# A minibinder on the helical face of a UXT homolog

The surface covered by this binder is built mainly from two helices of the target, the protein UXT homolog from Cucujiformia. It offers a small patch of leucines and aromatic rings, set among the long, charged side chains of lysine, arginine and glutamate.

Target sequence: MNVNEVQEKVKEYENFIEDKLKRDLEDIVVILKDKSTKLKDWEEVKTTVKTIRRSKEKNRDMVVKVNIGGGILAQGEISDLEQIYIDVGLGYMLEMNHEEADRYADIRMNLLKKEIAHFRKMAVDVKVNIKLILLALSELQATLTPTNLSTSNK

The starting minibinder, 86 residues long: MSKERLIKQRAIELFLELAKEMGLPLAPEIDFDEGTVVIEATPEQQKKLRAVAKILRDEGYNLTVKQLSPNKLKITAHAGEGEEDD

Folding the sequences together gives this model.
């Protein structure tokens, strides 16, 4: 490979890192932030269900704010402590007893934990690929020396 | 394996995992190339399977549920925008 071909290949790899791999990493970070926020929202649902159970034991009416995902809060009045309403998106409200609501929140949280773990692994893979390409670029650039006896420290 | 097929495969795998976590008996007929799962289910089980599909749609997966017969559902995974449920 001549000097011009090496320099062109180096530029191609640099553009791939900047335009593709770093972009992919940024996208993964956005996804992780969204799913982490949703996970916190469902944790708050579980806390709300516990609070409602304790108030049912004392036979009191409550006004609560329920975080329904995406950072949206819905204020509701709970006049029947046997049933709660959860907005599951798209304008649907689900009426659930406390055990069903707790179970539903667990299912949503377990899925979110799996997805967070999945995207964290993807982010690691992208970072590893960047590192491997940078090592390959270092070796390729070393071929531009006149003797090739000046190999990089390994 | 294409990116499209990998997306479909993950959606199907997650669907089956969540259905199993909900205690649903599974004897699914899976076609990973078509991205489909066919499951025999009672009406009560069908409600739970549709809830699983909804949960995964909320998380960005494109799944549709169609009834093939009174006791049989077909779940289809899409790499892009999916069809609507029946």
């Amino acid at each position: 490979m001549n000097v011009n071909e090496v320099q062109e290949k180096v530029k191609e790899y640099e553009n791939f890192i900047e335009d593709k791999l770093k972009r992919d990493l940024e996208d993964i970070v956005v996804i992780l932030k969204d799913k982490s926020t949703k996970l916190k929202d469902w944790e708050e649902v579980k806390t709300t269900v516990k609070t409602i159970r304790r108030s049912k034991e004392k036979n009191r009416d409550m006004v609560v704010k329920v975080n329904i995902g995406g950072g949206i809060l819905a204020q509701g009045e709970i006049s029947d402590l046997e049933q709660i309403y959860i907005d599951v998106g798209l304008g649907y409200m689900l009426e659930m007893n406390h055990e069903e609501a707790d179970r539903y929140a667990d299912i949503r949280m377990n899925l979110l934990k799996k997805e967070i773990a999945h995207f964290r692994k993807m982010a690691v893979d992208v970072k590893v690929n960047i590192k491997l390409i940078l090592l390959a670029l270092s070796e390729l650039q070393a071929t531009l020396t006149p003797t090739n006896l000046s190999t990089s420290n390994k | 394996m294409s990116k499209e097929r990998l997306i479909k495969q993950r959606a199907i795998e997650l669907f089956l995992e969540l259905a199993k976590e909900m205690g649903l008996p599974l004897a699914p007929e899976i076609d990973f190339d078509e991205g489909t799962v066919v499951i025999e289910a009672t009406p009560e089980q069908q409600k739970k399977l549709r809830a699983v599909a909804k949960i995964l749609r909320d998380e960005g997966y494109n799944l549709t549920v169609k009834q093939l017969s009174p006791n049989k559902l077909k779940i289809t995974a899409h790499a892009g925008e999916g069809e609507e449920d029946d």

The binder lays two helices against this face. From its first helix, Arg10 pairs with target Glu115, while Glu17 and Glu21 pair with target Lys114. From its second, Asp58 and Glu59 meet the target's Lys35, Lys38 and Arg108. Binder Leu18 and Leu56, one from each helix, converge on target Leu111.

All structures and outcomes here are computed, with no experimental measurement behind them. Each trial mutates the running best binder, initially the starting design, and is judged against it.

## Trial 1: Arg5Gln and Tyr61Phe

Carrying Arg5Gln and Tyr61Phe, the design is predicted to bind far more weakly than the running best. Binder Arg5 has no steady partner, but Tyr61, in a loop, lies against target Glu115 and hydrogen-bonds to it. Phenylalanine lacks the hydroxyl for that bond, which may be why the variant cannot be placed reliably on the target, although Arg5Gln could also contribute.

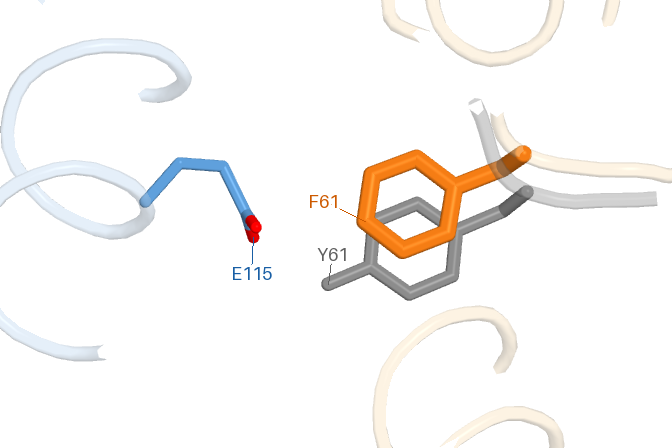
Tyr61Phe beside target Glu115, with the old side chain in gray, the new one in orange and the target in blue. These views use one predicted model apiece and draw its polar contacts as dashes; some don't hold up in repeat predictions, and the text doesn't count them.

## Trial 2: Arg10Gln and Met22Tyr

For Arg10Gln with Met22Tyr, the computed binding is much weaker. In the running best, Arg10 forms a salt bridge with target Glu115 and leans on His118, while binder Met22 rests on target Ile107. The variant has no dependable binding mode. Glutamine gives up the charge and tyrosine puts a rigid ring in place of a flexible chain, so either could be responsible.

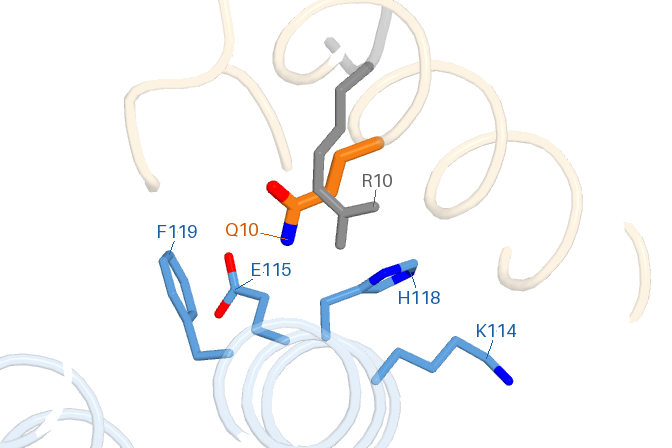
Arg10Gln with target Lys114, Glu115, His118 and Phe119.

## Trial 3: Lys54Tyr

Should Lys54Tyr be made, recognition of the target is expected to improve. Lys54, on the binder's second helix, donates a hydrogen bond to the backbone of target Val88. Tyrosine bonds to the backbone of both Val88 and Gly89 and settles against the target's Val88, Leu90 and Tyr92. The gain plausibly comes from covering nonpolar surface while keeping a polar tip. This variant becomes the running best.

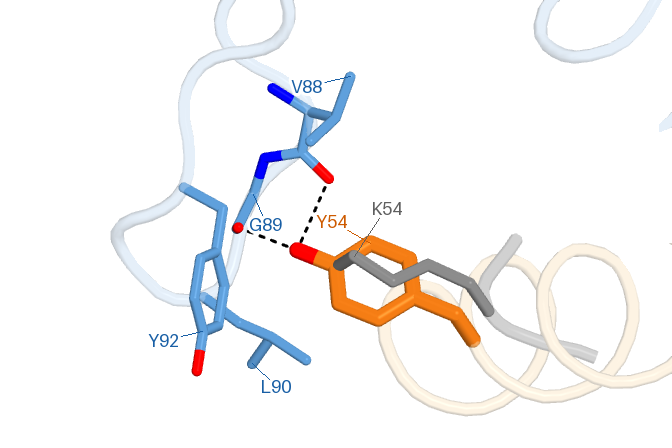
Lys54Tyr with target Val88, Gly89, Leu90 and Tyr92.

## Trial 4: Tyr54Ile and Tyr61Asn

Tyr54Ile with Tyr61Asn enters as a large predicted regression from the running best, with no convincing placement on the target. Isoleucine cannot make the side-chain hydrogen bonds that Tyr54 offers target Val88 and Gly89. Asparagine is polar, but may be too short to take over from binder Tyr61 at target Glu115.

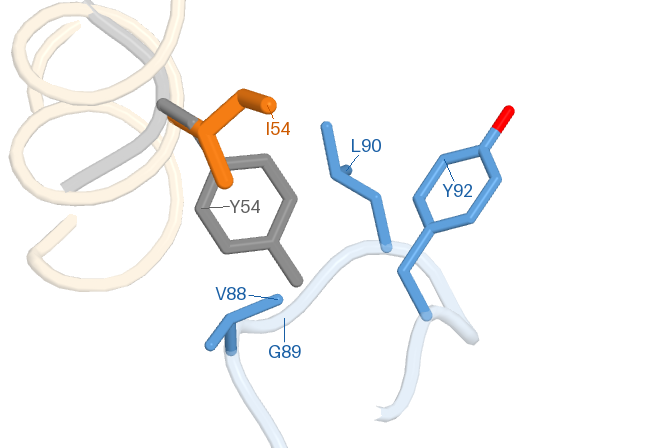
Tyr54Ile beside target Val88, Gly89, Leu90 and Tyr92.

## Trial 5: Tyr54Asn and Leu56His

With Tyr54Asn and Leu56His, the binder is predicted to be far weaker, and its position becomes uncertain. The first mutation removes the ring that covers target Val88, Leu90 and Tyr92. The second puts a polar imidazole where leucine meets target Leu111. Lost nonpolar contact is a reasonable explanation, though the two shares cannot be separated.

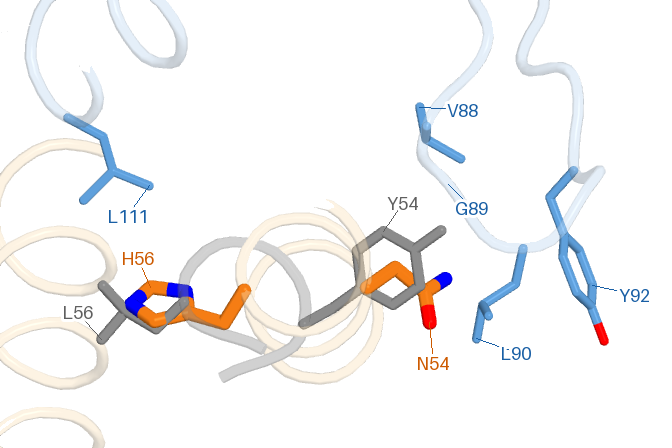
Tyr54Asn and Leu56His with target Val88, Gly89, Leu90, Tyr92 and Leu111.

## Trial 6: Lys3Arg and Leu14Met

The computed result for Lys3Arg and Leu14Met is weaker binding. Binder Lys3 sits near the like charge of target Lys20, and arginine finds no lasting partner. Further along the first helix, methionine only grazes target Leu111 and Glu115, just as leucine does. These contacts do not explain the loss.

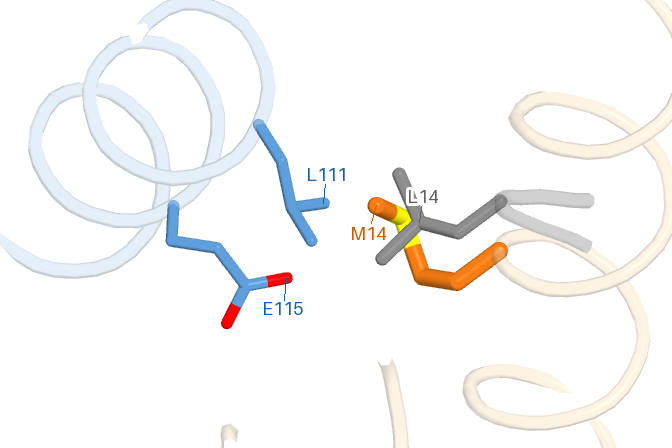
Leu14Met beside target Leu111 and Glu115.

## Trial 7: Lys3Leu

If Lys3Leu is made alone, recognition is expected to deteriorate. Leucine removes the positive charge near target Lys20 but makes no steady contact of its own, while binder Asp58 picks up a contact with target Gly89. Neither change looks harmful, so the cause is not evident at the interface.

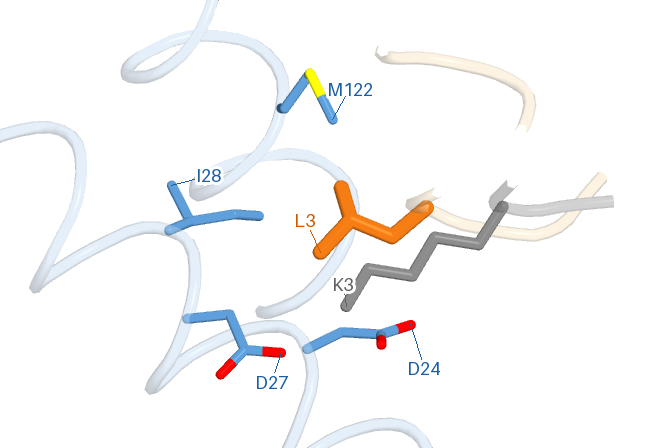
Lys3Leu with target Asp24, Asp27, Ile28 and Met122, the old binder laid onto the new pose.

## Trial 8: Glu21Trp and Met22Val

Glu21Trp with Met22Val is modelled as a large step back from the running best, leaving no trustworthy pose. Binder Glu21 forms a salt bridge with target Lys114, which tryptophan cannot preserve. Binder Met22 now only brushes target Ile107, so there is little contact to lose, but a β-branched valine could unsettle the helix.

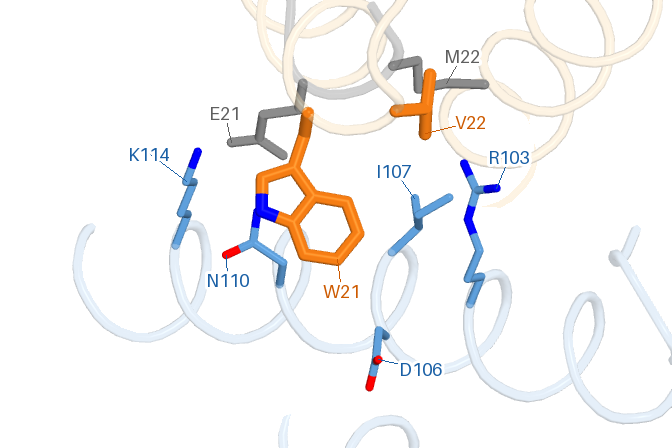
Glu21Trp and Met22Val with target Arg103, Asp106, Ile107, Asn110 and Lys114.

## Trial 9: Arg10Tyr

Carrying Arg10Tyr, the design is predicted to be a weaker binder than the running best. Tyrosine keeps arginine's contact with target His118 but loses the salt bridge to Glu115, and binder Glu59 now lies close to that same target carboxylate. In this pose, the ring apparently gains too little to pay for the poorer charge balance.

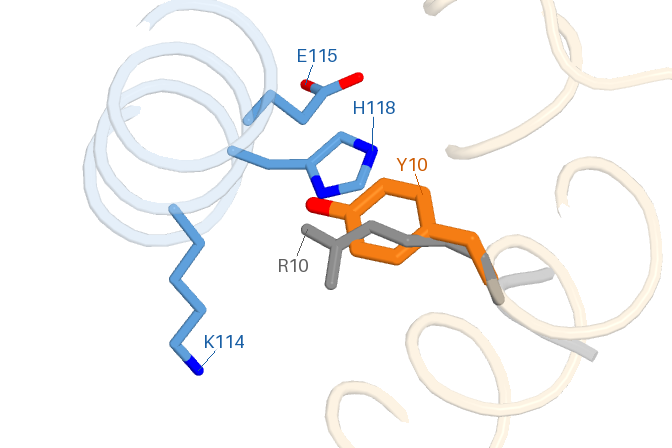
Arg10Tyr with target Lys114, Glu115 and His118.

## Trial 10: Glu17Leu and Ile55Leu

Binding computed for Glu17Leu and Ile55Leu is much weaker, and the complex is poorly defined. Leucine at binder position 17 cannot keep the salt bridge to target Lys114. Binder Ile55 fits against target Tyr104 and Arg108, where even an isomer with different branching might sit badly. The lost charge is the more obvious suspect, but it is not tested alone.

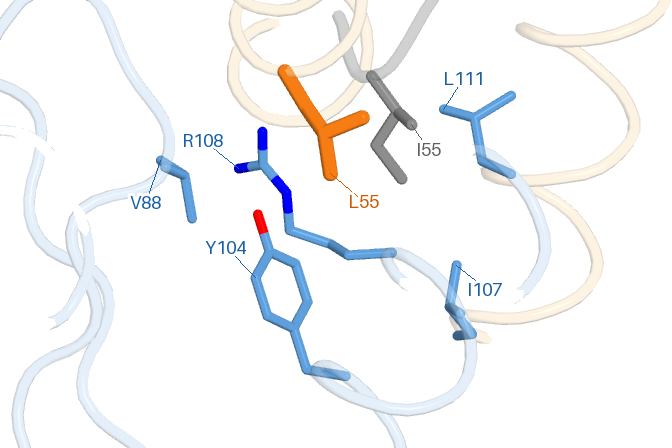
Ile55Leu with target Val88, Tyr104, Ile107, Arg108 and Leu111.

## Trial 11: Gly35Ala and Tyr54Lys

Should Gly35Ala and Tyr54Lys be made, recognition is predicted to improve. The contacts do not show why: Tyr54 gives up its hold around target Val88, and neither Lys54 nor residue 35, in the binder's second strand, steadily touches the target.

However, restoring Lys54 leaves Gly35Ala as the only difference from the starting design, so the gain over the start belongs to alanine. It may act indirectly, by restricting a backbone that glycine leaves flexible. This variant becomes the running best.

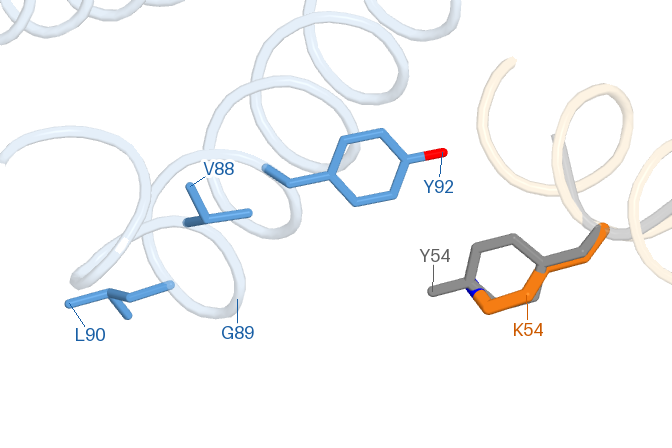
Tyr54Lys with target Val88, Gly89, Leu90 and Tyr92.

## Trial 12: Lys3Leu and Arg10Tyr

Lys3Leu with Arg10Tyr enters as a large predicted improvement on the running best. Lys3 pairs with target Asp24 but lies near the like-charged Lys20, whereas leucine nestles against the target's Asp24, Asp27 and Ile28. At position 10, tyrosine trades the salt bridge to target Glu115 for a hydrogen bond to the Lys114 backbone, and lies across the target's Glu115, His118 and Phe119.

The pose shifts as well. Binder Leu6, Ile7 and Glu17 come to rest on target Met122, Phe119 and Lys114, respectively, while binder Glu59 loses its salt bridge to target Lys38. Broader packing along the first helix probably outweighs the lost charge pairs.

Each mutation is unfavorable alone in the design with Gly35 and Tyr54, so they may depend on each other, on the new background, or on both. The pair is carried forward.

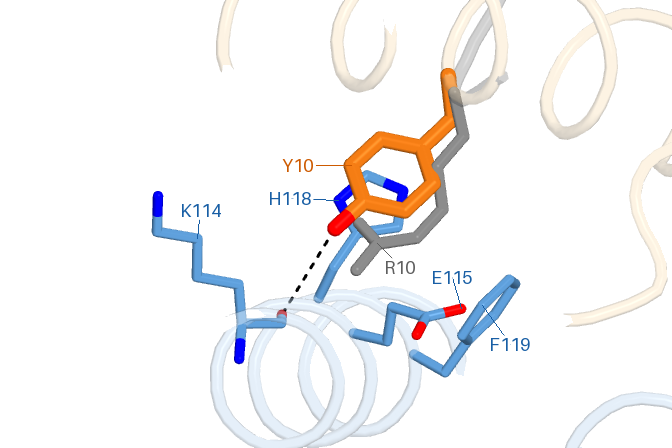
Arg10Tyr with target Lys114, Glu115, His118 and Phe119, the old binder laid onto the new pose.

## Trial 13: Tyr10Gln and Glu21Asn

With Tyr10Gln and Glu21Asn, the binder is expected to be far weaker than the running best, and it cannot be positioned reliably. Glutamine lacks the flat ring that covers target Glu115, His118 and Phe119, and asparagine lacks the charge that pairs with target Lys114. The first helix presumably loses support at two points at once.

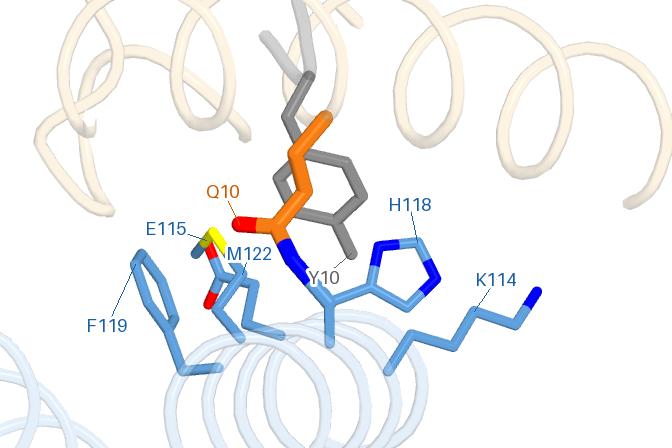
Tyr10Gln with target Lys114, Glu115, His118, Phe119 and Met122.

## Trial 14: Leu6Phe and Met22Gln

For Leu6Phe and Met22Gln, the computation gives much weaker binding and no credible pose. Binder Leu6 sits against target Met122, where a larger, stiffer phenylalanine may not fit. Binder Met22 has no steady target contact in the running best, although a polar replacement could disturb the binder's own fold.

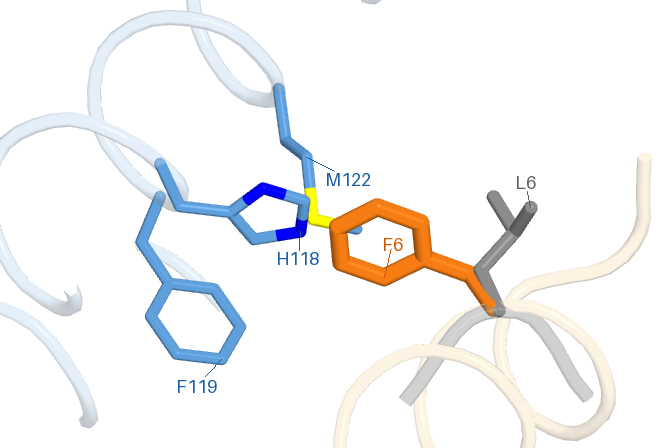
Leu6Phe with target His118, Phe119 and Met122, the variant laid onto the earlier design's pose.

## Trial 15: Leu3Lys and Lys54Glu

If Leu3Lys and Lys54Glu are made, recognition is predicted to deteriorate sharply. Lys3 regains its salt bridge with target Asp24 in place of leucine's packing, but the binder moves, and its Leu6, Ile7 and Tyr10 come away from target Met122, Phe119 and Glu115, respectively. This suggests that Leu3 helps seat the first helix. Binder residue 54 has no steady contact in either form, though its charge reversal may still matter.

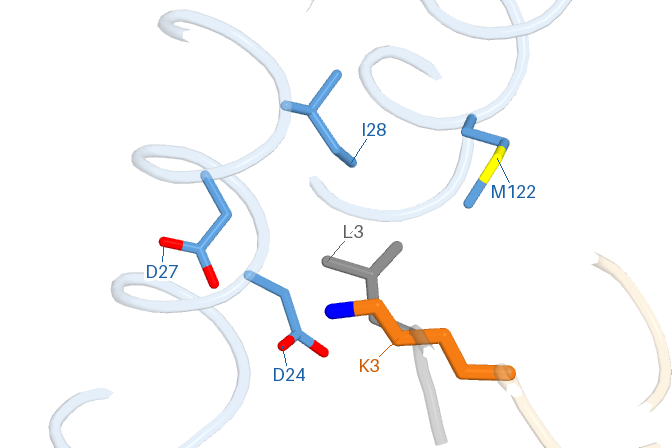
Leu3Lys with target Asp24, Asp27, Ile28 and Met122.

## Trial 16: Leu3Ser and Tyr10Arg

Leu3Ser with Tyr10Arg registers as a predicted regression from the running best. Serine finds no regular partner, and arginine returns to target Glu115 and His118. As the pose shifts, binder Glu59 recovers its salt bridge with target Lys38, and binder Leu18 meets target Ile107. Meanwhile the binder's Leu6, Ile7 and Glu17 lose their packing, which the restored salt bridges seem unable to make up for.

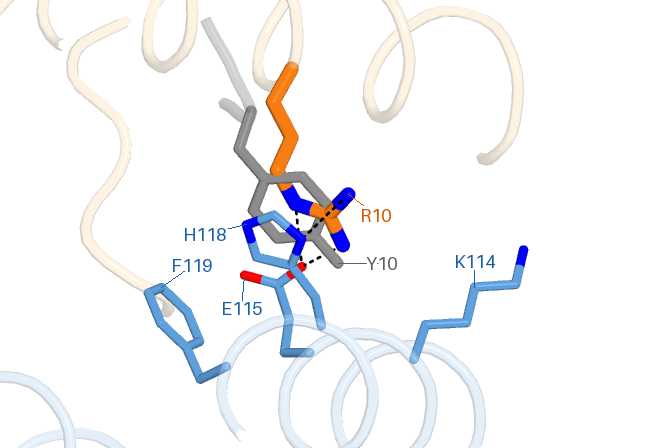
Tyr10Arg with target Lys114, Glu115, His118 and Phe119.

## Trial 17: Tyr10Arg and Ala35Gly

Carrying Tyr10Arg and Ala35Gly, the design is predicted to bind far more weakly, with no well-defined place on the target. It loses both the ring that spans target Glu115, His118 and Phe119 and the alanine that may steady the binder's strand. Binder Leu3 remains, so that leucine appears insufficient by itself.

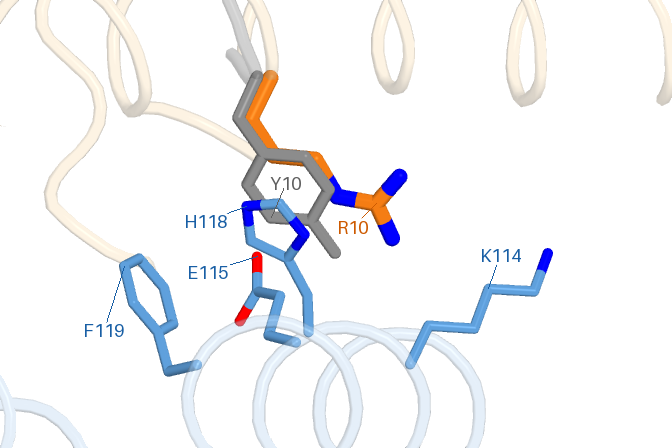
Tyr10Arg beside target Lys114, Glu115, His118 and Phe119.

## Trial 18: Leu3Lys and Ala51Lys

Computed binding for Leu3Lys and Ala51Lys is much weaker, and the arrangement of the complex is uncertain. Lysine replaces the leucine that lies against target Asp24, Asp27 and Ile28, and the result is consistent with trial 15. Binder Ala51 has no steady target contact, but added bulk and charge on the second helix could carry a cost of their own.

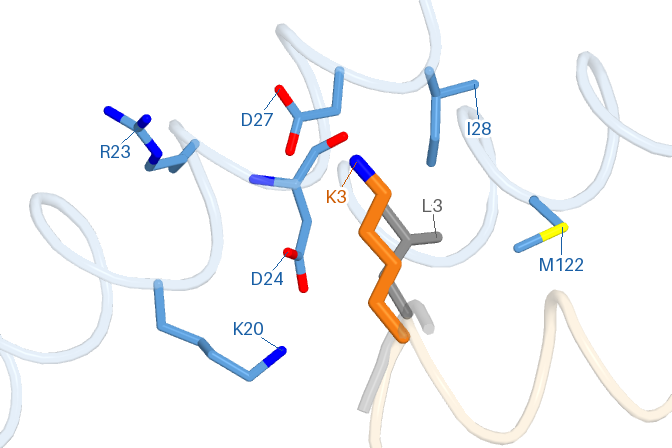
Leu3Lys with target Lys20, Arg23, Asp24, Asp27, Ile28 and Met122, the variant laid onto the earlier design's pose.

## What this target wants from a binder

The overall best is the design from trial 12. It differs from the start by Lys3Leu, Arg10Tyr and Gly35Ala, and is predicted to bind far better, with a confidently modelled interface.

Final sequence: MSLERLIKQYAIELFLELAKEMGLPLAPEIDFDEATVVIEATPEQQKKLRAVAKILRDEGYNLTVKQLSPNKLKITAHAGEGEEDD

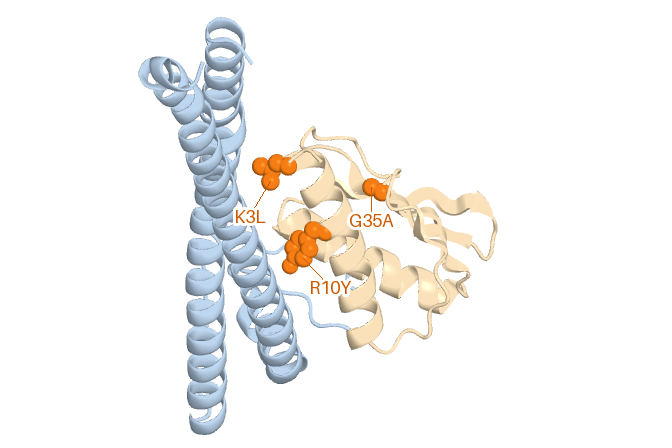
The final complex, with the target in pale blue, the binder in pale orange and the side chains that differ from the start as orange spheres.

The predictions favor a first helix that packs along its length. That means aliphatic side chains at binder positions 3, 6 and 7, facing target Ile28, Met122 and Phe119, and a tyrosine at 10 that combines ring packing with a hydrogen bond to the target backbone. Leu3 and Tyr10 are favored as a pair in a design that also has Ala35, which seems to help without touching the target.

At the center, the favored design keeps Leu14, Leu18 and Leu56 around target Leu111, with binder Ile55 against target Arg108. Acidic side chains flank this patch: binder Glu17 and Glu21 for target Lys114, and binder Asp58 and Glu59 for target Lys35 and Arg108. Binder Tyr61 supplies a hydrogen bond to target Glu115. Support for these positions is less direct, since 58 and 59 are never mutated and the others change only in pairs.

The predictions argue against combinations that strip the acids facing target Lys114, put a polar group against target Leu111, enlarge binder Leu6 or remove the hydroxyl of binder Tyr61. Once the first helix is closely seated, they also favor keeping its packing over restoring salt bridges at binder positions 3 and 10.